Editing a nanobody against a winged helix-turn-helix protein

The target was a winged helix-turn-helix domain-containing protein from Deinococcus malanensis, or possibly one domain of it: MPVPTYDELLEPTVHALQDLGGQATNTEIEQRVIERLSLSEDVVREPHGTTGQTSLAYRLAWARTYLKTSGYLQRVSTGVWQLTPEGLQATTVDPAQVKQMVRN

The starting binder was a nanobody: QVQLVESGGALVQPGGSLRLSCAASGFTVSGYASRWYRQAPGKEREWVAGMNDLGNLTSYEDSVKGRFTISRDDARNTVYLQMNSLKPEDTAVYYCNVPADGSYWGQGTQVTVSS

Predicted structure:
Amino acid sequence: MPVPTYDELLEPTVHALQDLGGQATNTEIEQRVIERLSLSEDVVREPHGTTGQTSLAYRLAWARTYLKTSGYLQRVSTGVWQLTPEGLQATTVDPAQVKQMVRN
Amino acid sequence: QVQLVESGGALVQPGGSLRLSCAASGFTVSGYASRWYRQAPGKEREWVAGMNDLGNLTSYEDSVKGRFTISRDDARNTVYLQMNSLKPEDTAVYYCNVPADGSYWGQGTQVTVSS
């Protein structure tokens, strides 16, 4: 399985935060997403360019930004995120709908 | 001074029950999410259960659903994990975790399920 695209990471990110009680750090979200999607070590370690950052971490950062803009997520402090009431109640997250909200 | 202290870990037989406690001092747990993790020997620490700041939304890892219950006593500033129908694969050090100003962790309590 290739590294998930940020589209594919939107719903798992919301579910990961729900598991964690609606508030979590970047690292906690990443680890929970890895577990929920059963991502292999190769996928998790895939580098993003030469920066030392993984492709998964890079794409999760974009997923969090899109979820924030579309009203599922809010930043509490640097590297700490909290679900909005809408995010807490969400059972699904449609990537097309999220992309439409971000474009407006 | 923020502190989380787990207790209640013990040796139990398969099918038994335990209640773990996580007593907090230096902050009020009811304003934050609460979680339990566990780490078996030679394995990565894994998430077990979570509860939101209001205490009205809980989630569980698939292998413990229906057997484990996370709860909180606000008057005692304590988070609990009720563990029923224990299995040998539940053997681990159990950690309480609260994501207040940075991530706070207890030192863990050992649960051993063995016949």

Numbering runs sequentially along each chain, without an antibody scheme. The site centred on the target's loop residue G21, between a helix carrying Q18, D19 and L20 and a strand carrying Q23, A24 and T25. Binder R35 hydrogen-bonded to the backbone of target L20 and Q23, packed against L20 and formed a salt bridge with target E28. The binder's framework residue W47 hydrogen-bonded to the backbone of target D19 and lay against target D19, L20 and R32. All structures and binding effects here were computed, so experiments might show otherwise.

Each round edited the reference, meaning the best design so far, initially the starting binder.

Round 1. With A33→N + S59→H, predicted engagement with the target was greatly impaired. Binder A33, in CDR1, had rested against target G21, and S59, in CDR2, against target D19. The variant could not be placed reliably, leaving its contacts unknown. Either larger side chain might have crowded the site.

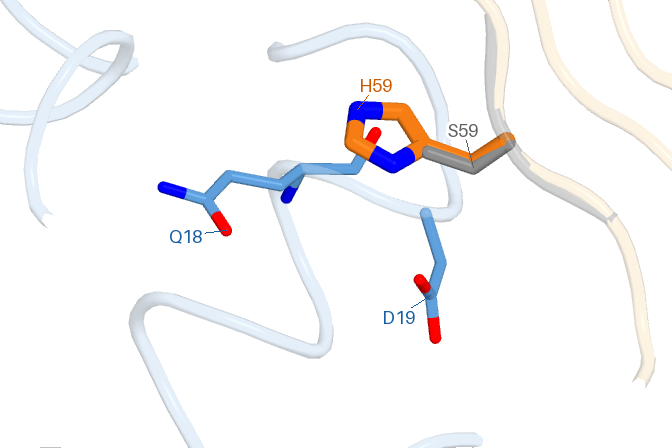
S59→H is overlaid on the reference pose, with the old side chain gray, the new one orange and target Q18 and D19 blue. Here and below, any dashes link polar atoms that lie close in one sampled model; some don't hold up in repeat predictions, and the text doesn't count them.

Round 2. Y32→R + N97→W rendered the modelled binder far less sticky toward the target. Binder Y32, in CDR1, had only grazed target Q23, as N97, in CDR3, had target E28. No dependable complex emerged, suggesting that these margins did not readily accept the added charge or bulk.

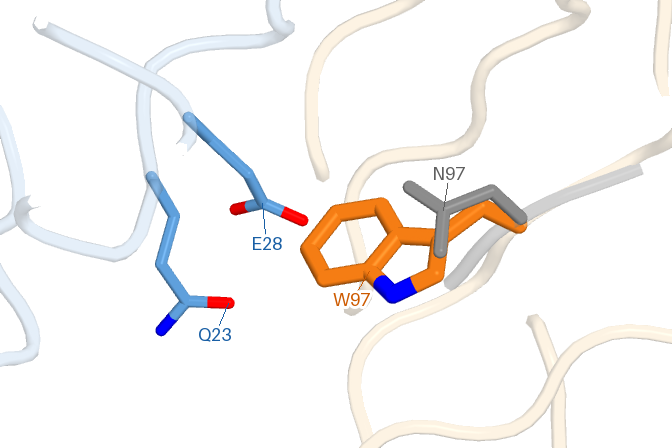
N97→W is overlaid on the reference pose beside target Q23 and E28.

Round 3. The S59→R variant showed sharply reduced predicted binding. Arginine might have paired with the acidic target D19, which serine had contacted, but no convincing pose formed. Complementary charge alone was apparently insufficient.

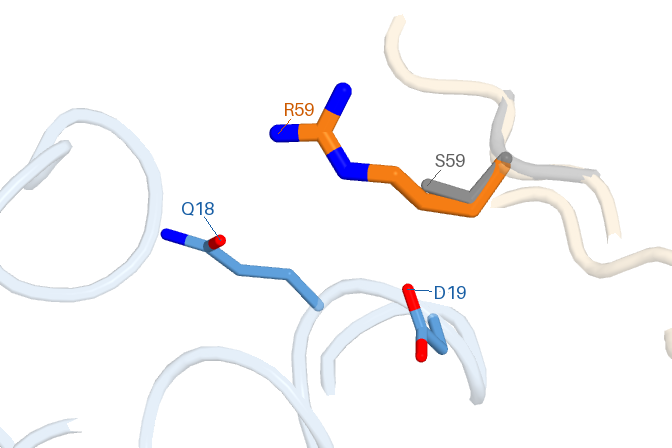
S59→R is overlaid on the reference pose beside target Q18 and D19.

Round 4. With A33→P + P99→L, the computed interaction benefited greatly. Binder P33 kept alanine's contact with target G21. In CDR3, P99 had only brushed target Q23 and E28, whereas L99 packed against target Q23 and A24. Binder W47 lost its packing with target L20. Leucine's longer nonpolar side chain plausibly covered the strand better, although neither edit was tested alone. Both were carried forward.

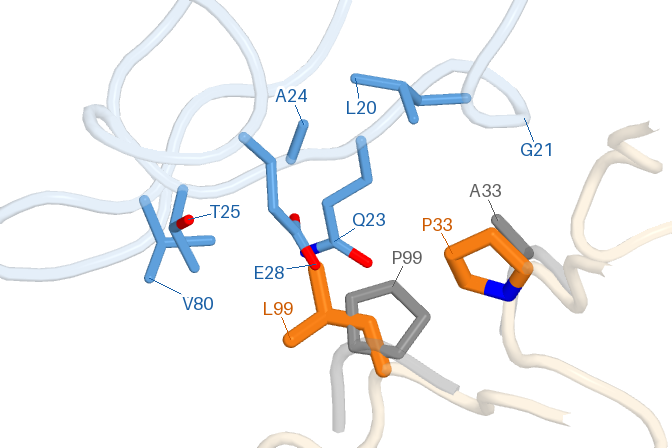
P99→L + A33→P is shown with target G21, Q23, A24 and E28.

Round 5. The binder bearing P33→T + R35→Q + G50→A + L57→Y was predicted to underperform the reference by a wide margin. No reliable pose remained. Glutamine at CDR1 position 35 lacked the charge for the salt bridge to target E28, one possible cause. In CDR2, the edits also enlarged G50, near target D19, and L57, which had leaned on target L88.

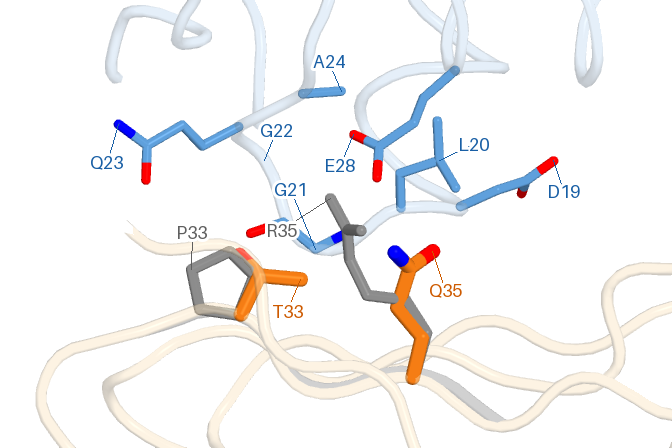
R35→Q + P33→T is overlaid on the reference pose near target L20, G21, Q23 and E28.

Round 6. Once P33→F + G50→H + N97→D + S103→G was made, the binder was expected to bind far worse. Its placement was uncertain. Rings at positions 33 and 50 might have crowded target G21 and D19. In CDR3, N97 and S103 had both skimmed target E28, so aspartate risked charge repulsion, while glycine might have loosened the loop.

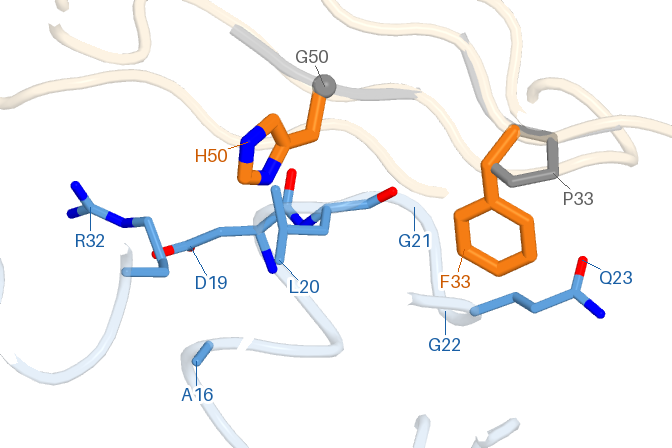
P33→F + G50→H is overlaid on the reference pose near target D19, L20 and G21.

Round 7. When the binder took on P33→G, its predicted engagement was enhanced. Glycine retained only a faint contact with target G21, where proline had packed, but binder L99 gained contact with target T25. Removing the ring may have let the binder settle more fully against the strand. This variant became the reference.

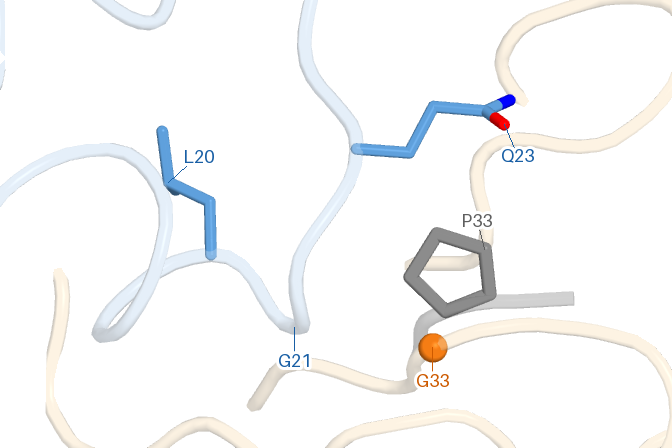
P33→G is shown with target L20, G21 and Q23.

Round 8. S59→R, made on this reference, left the modelled binder much less sticky. Binder S59 had by now formed a hydrogen bond to target D19 as well as packing against it. Arginine again gave no trustworthy pose, perhaps because its long side chain could not reproduce that short polar contact.

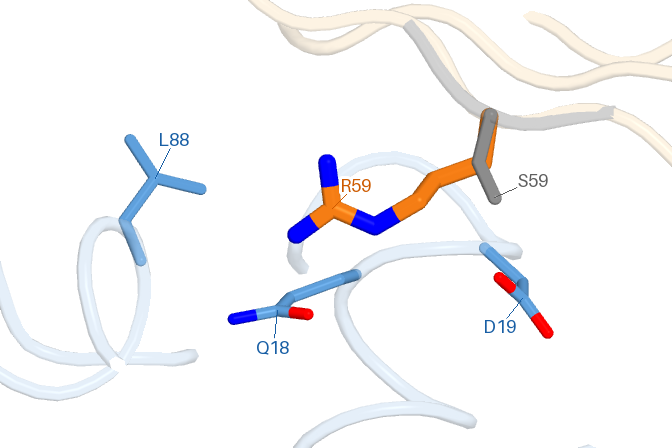
S59→R is overlaid on the reference pose near target Q18, D19 and L88.

Round 9. The L57→Y + S59→Y variant showed greatly reduced computed binding. Binder L57 had rested against target Q18 and L88, while S59 had bonded to target D19. The variant could not be positioned with confidence, and two tyrosines may have been too bulky together beside the helix.

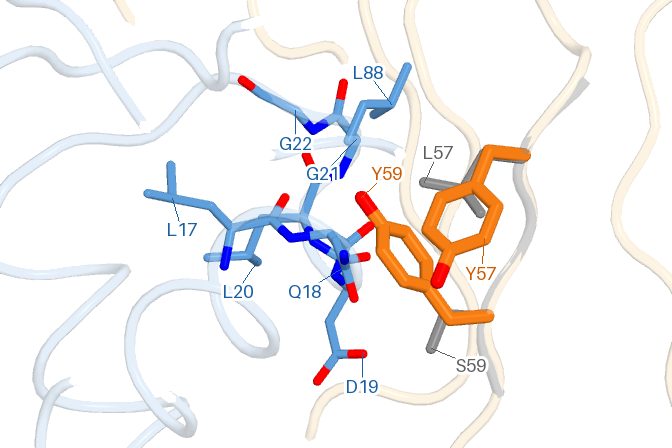
S59→Y + L57→Y is overlaid on the reference pose near target Q18, D19 and L88.

Round 10. With G33→I + R35→F + N52→Y + S59→Y, the predicted interaction suffered badly. No credible complex formed. Phenylalanine could supply neither the side-chain hydrogen bonds nor the salt bridge of binder R35. The other edits added bulk where G33 and the CDR2 residue N52 had met target G21, and where S59 had met target D19, so no single cause could be assigned.

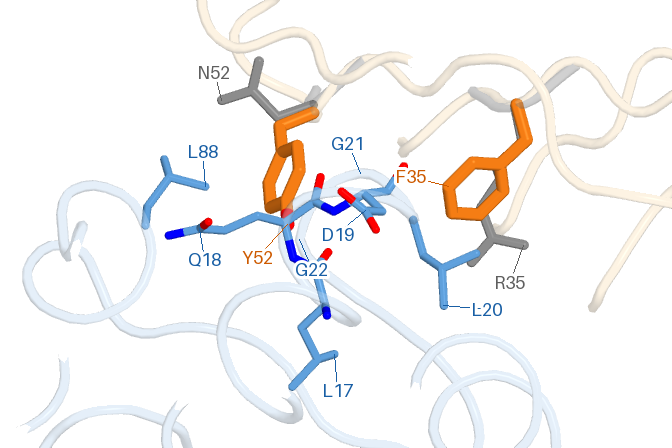
R35→F + N52→Y is overlaid on the reference pose near target D19, L20 and G21.

Round 11. The binder bearing R35→L fell far short of the reference in predicted binding. Leucine was suited to nonpolar packing against target L20, but could neither bond to the backbone of target L20 and Q23 nor pair with target E28. This single edit left no reliable pose, suggesting that arginine's polar contacts anchored the interface.

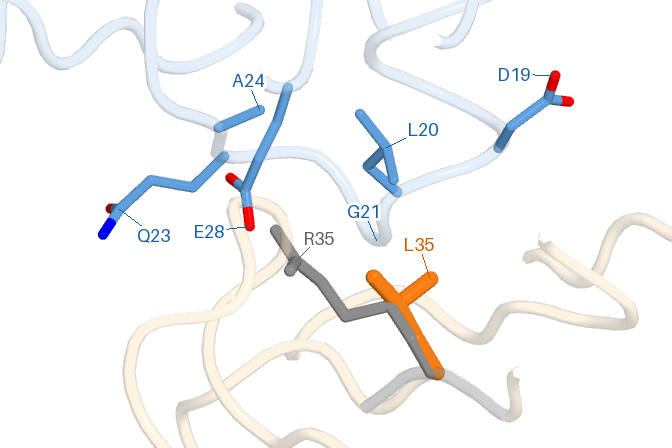
R35→L is overlaid on the reference pose near target L20, Q23 and E28.

Round 12. After D53→S, the binder was expected to bind much worse. Aspartate and serine at this CDR2 position each made only glancing contact with target G21, so the contacts did not explain the loss.

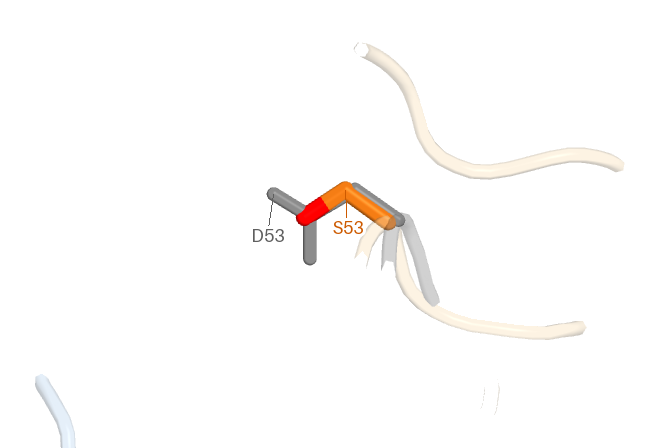
D53→S is shown with no target residue close enough to be drawn.

Round 13. When the binder took on M51→F + N52→F + D53→S + L99→V, its computed engagement was severely impaired. The pose shifted. Binder positions 51 to 53 had touched only target G21. Now F51 made a backbone hydrogen bond to target Q23, F52 spread over target G21, G22, Q23, Q82 and L88, and S53 met target V76 and made a backbone hydrogen bond to target Q82. Binder S34 and R35 gained contacts with target Q23, and W47 with target L20.

However, binder V99 lay against target V80 instead of Q23, A24 and T25. Binder R35 lost its hydrogen bond and packing with target L20, and W47 its bond to target D19. The new contacts apparently could not compensate for those displaced.

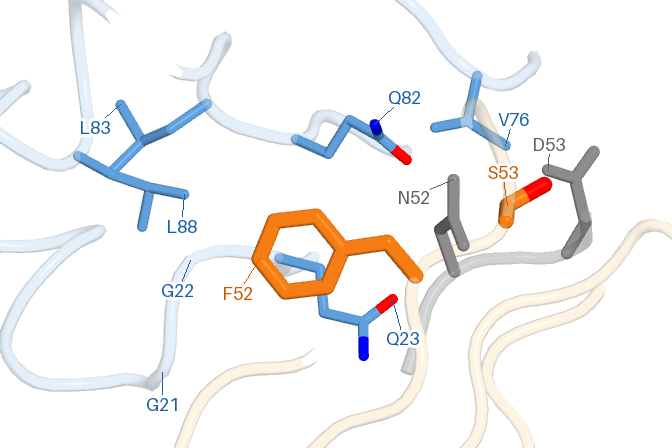
N52→F + D53→S is shown near target G21, Q23, V76, Q82 and L88, with the old binder overlaid on the new pose.

Round 14. N52→R + L99→Y rendered the binder far less sticky in the prediction. Binder N52 had sat against target G21, and L99 along target Q23, A24 and T25. Either larger replacement might have disturbed that fit, but there was no dependable pose to show how.

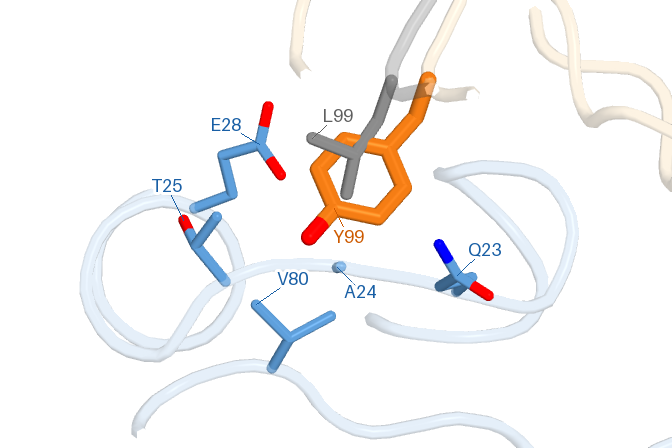
L99→Y is overlaid on the reference pose near target Q23, A24 and T25.

Round 15. The R35→P + L57→M variant showed much weaker predicted binding. It found no convincing placement. Proline removed arginine's polar side chain, a likely cause given round 11, although methionine might also have disturbed the packing against target Q18 and L88.

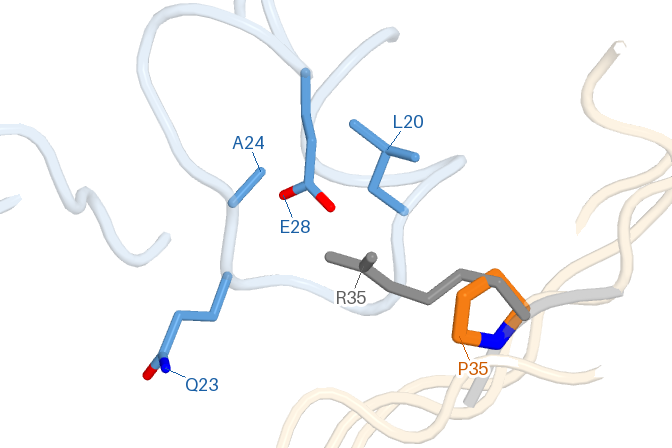
R35→P is overlaid on the reference pose near target L20, Q23, A24 and E28.

Round 16. With G33→P + D53→P + L57→F + S59→R, the modelled interaction benefited, and all four edits were kept. Binder P33 packed against target G21 and Q23, where glycine had only grazed G21. P53 remained marginal to target G21, and F57 preserved leucine's contacts with target Q18 and L88. R59 exchanged serine's hydrogen bond to target D19 for a salt bridge, hydrogen-bonded to target Q18 and packed against both, despite lying near the like charge of target R36. Since S59→R alone had twice fared far worse, and glycine had earlier beaten proline at position 33, the gain probably depended on the combination. The accompanying edits may have shaped CDR2 to accommodate arginine.

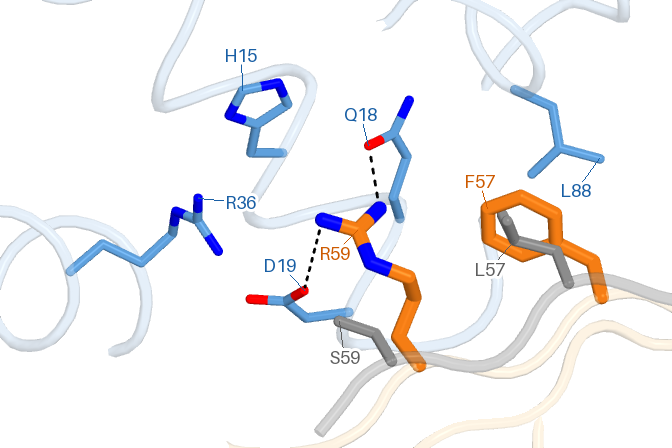
S59→R + L57→F is shown with target H15, Q18, D19, R36 and L88.

The best design came from round 16 and differed from the start by A33→P + D53→P + L57→F + S59→R + P99→L. Its interface was confidently modelled, and its predicted binding was far better than the starting binder's.

Its sequence was: QVQLVESGGALVQPGGSLRLSCAASGFTVSGYPSRWYRQAPGKEREWVAGMNPLGNFTRYEDSVKGRFTISRDDARNTVYLQMNSLKPEDTAVYYCNVLADGSYWGQGTQVTVSS

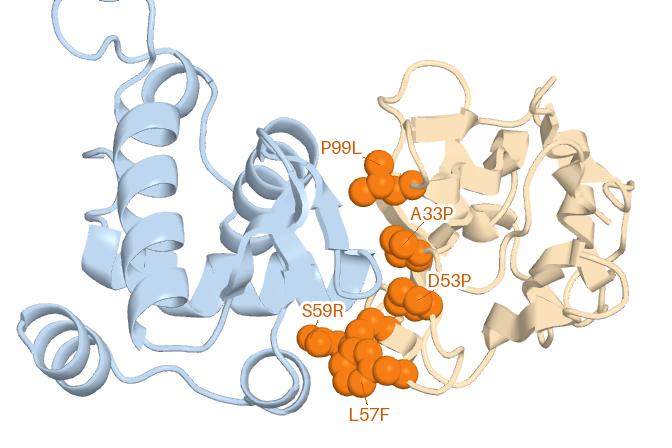
The whole final complex is shown with the target pale blue, the binder pale orange and the side chains that differ from the start as orange spheres.

For this target, the predictions favored a binder with arginine at position 35, bridging the backbone of target L20 and Q23 and pairing with target E28. Binder W47, never edited, held the backbone of target D19, while N52 stayed against target G21. The better designs placed leucine at 99 along the target strand, compact glycine or proline at 33 beside the target loop, and nonpolar leucine or phenylalanine at 57 against target Q18 and L88. Position 59 favored a polar partner for target D19, either serine or, only alongside the other round 16 edits, arginine. The predictions disfavored replacing binder R35, serine at 53, combinations that put bulky side chains at 33, 50 or 52, and new contacts gained at the expense of the hydrogen bonds to the target helix's backbone.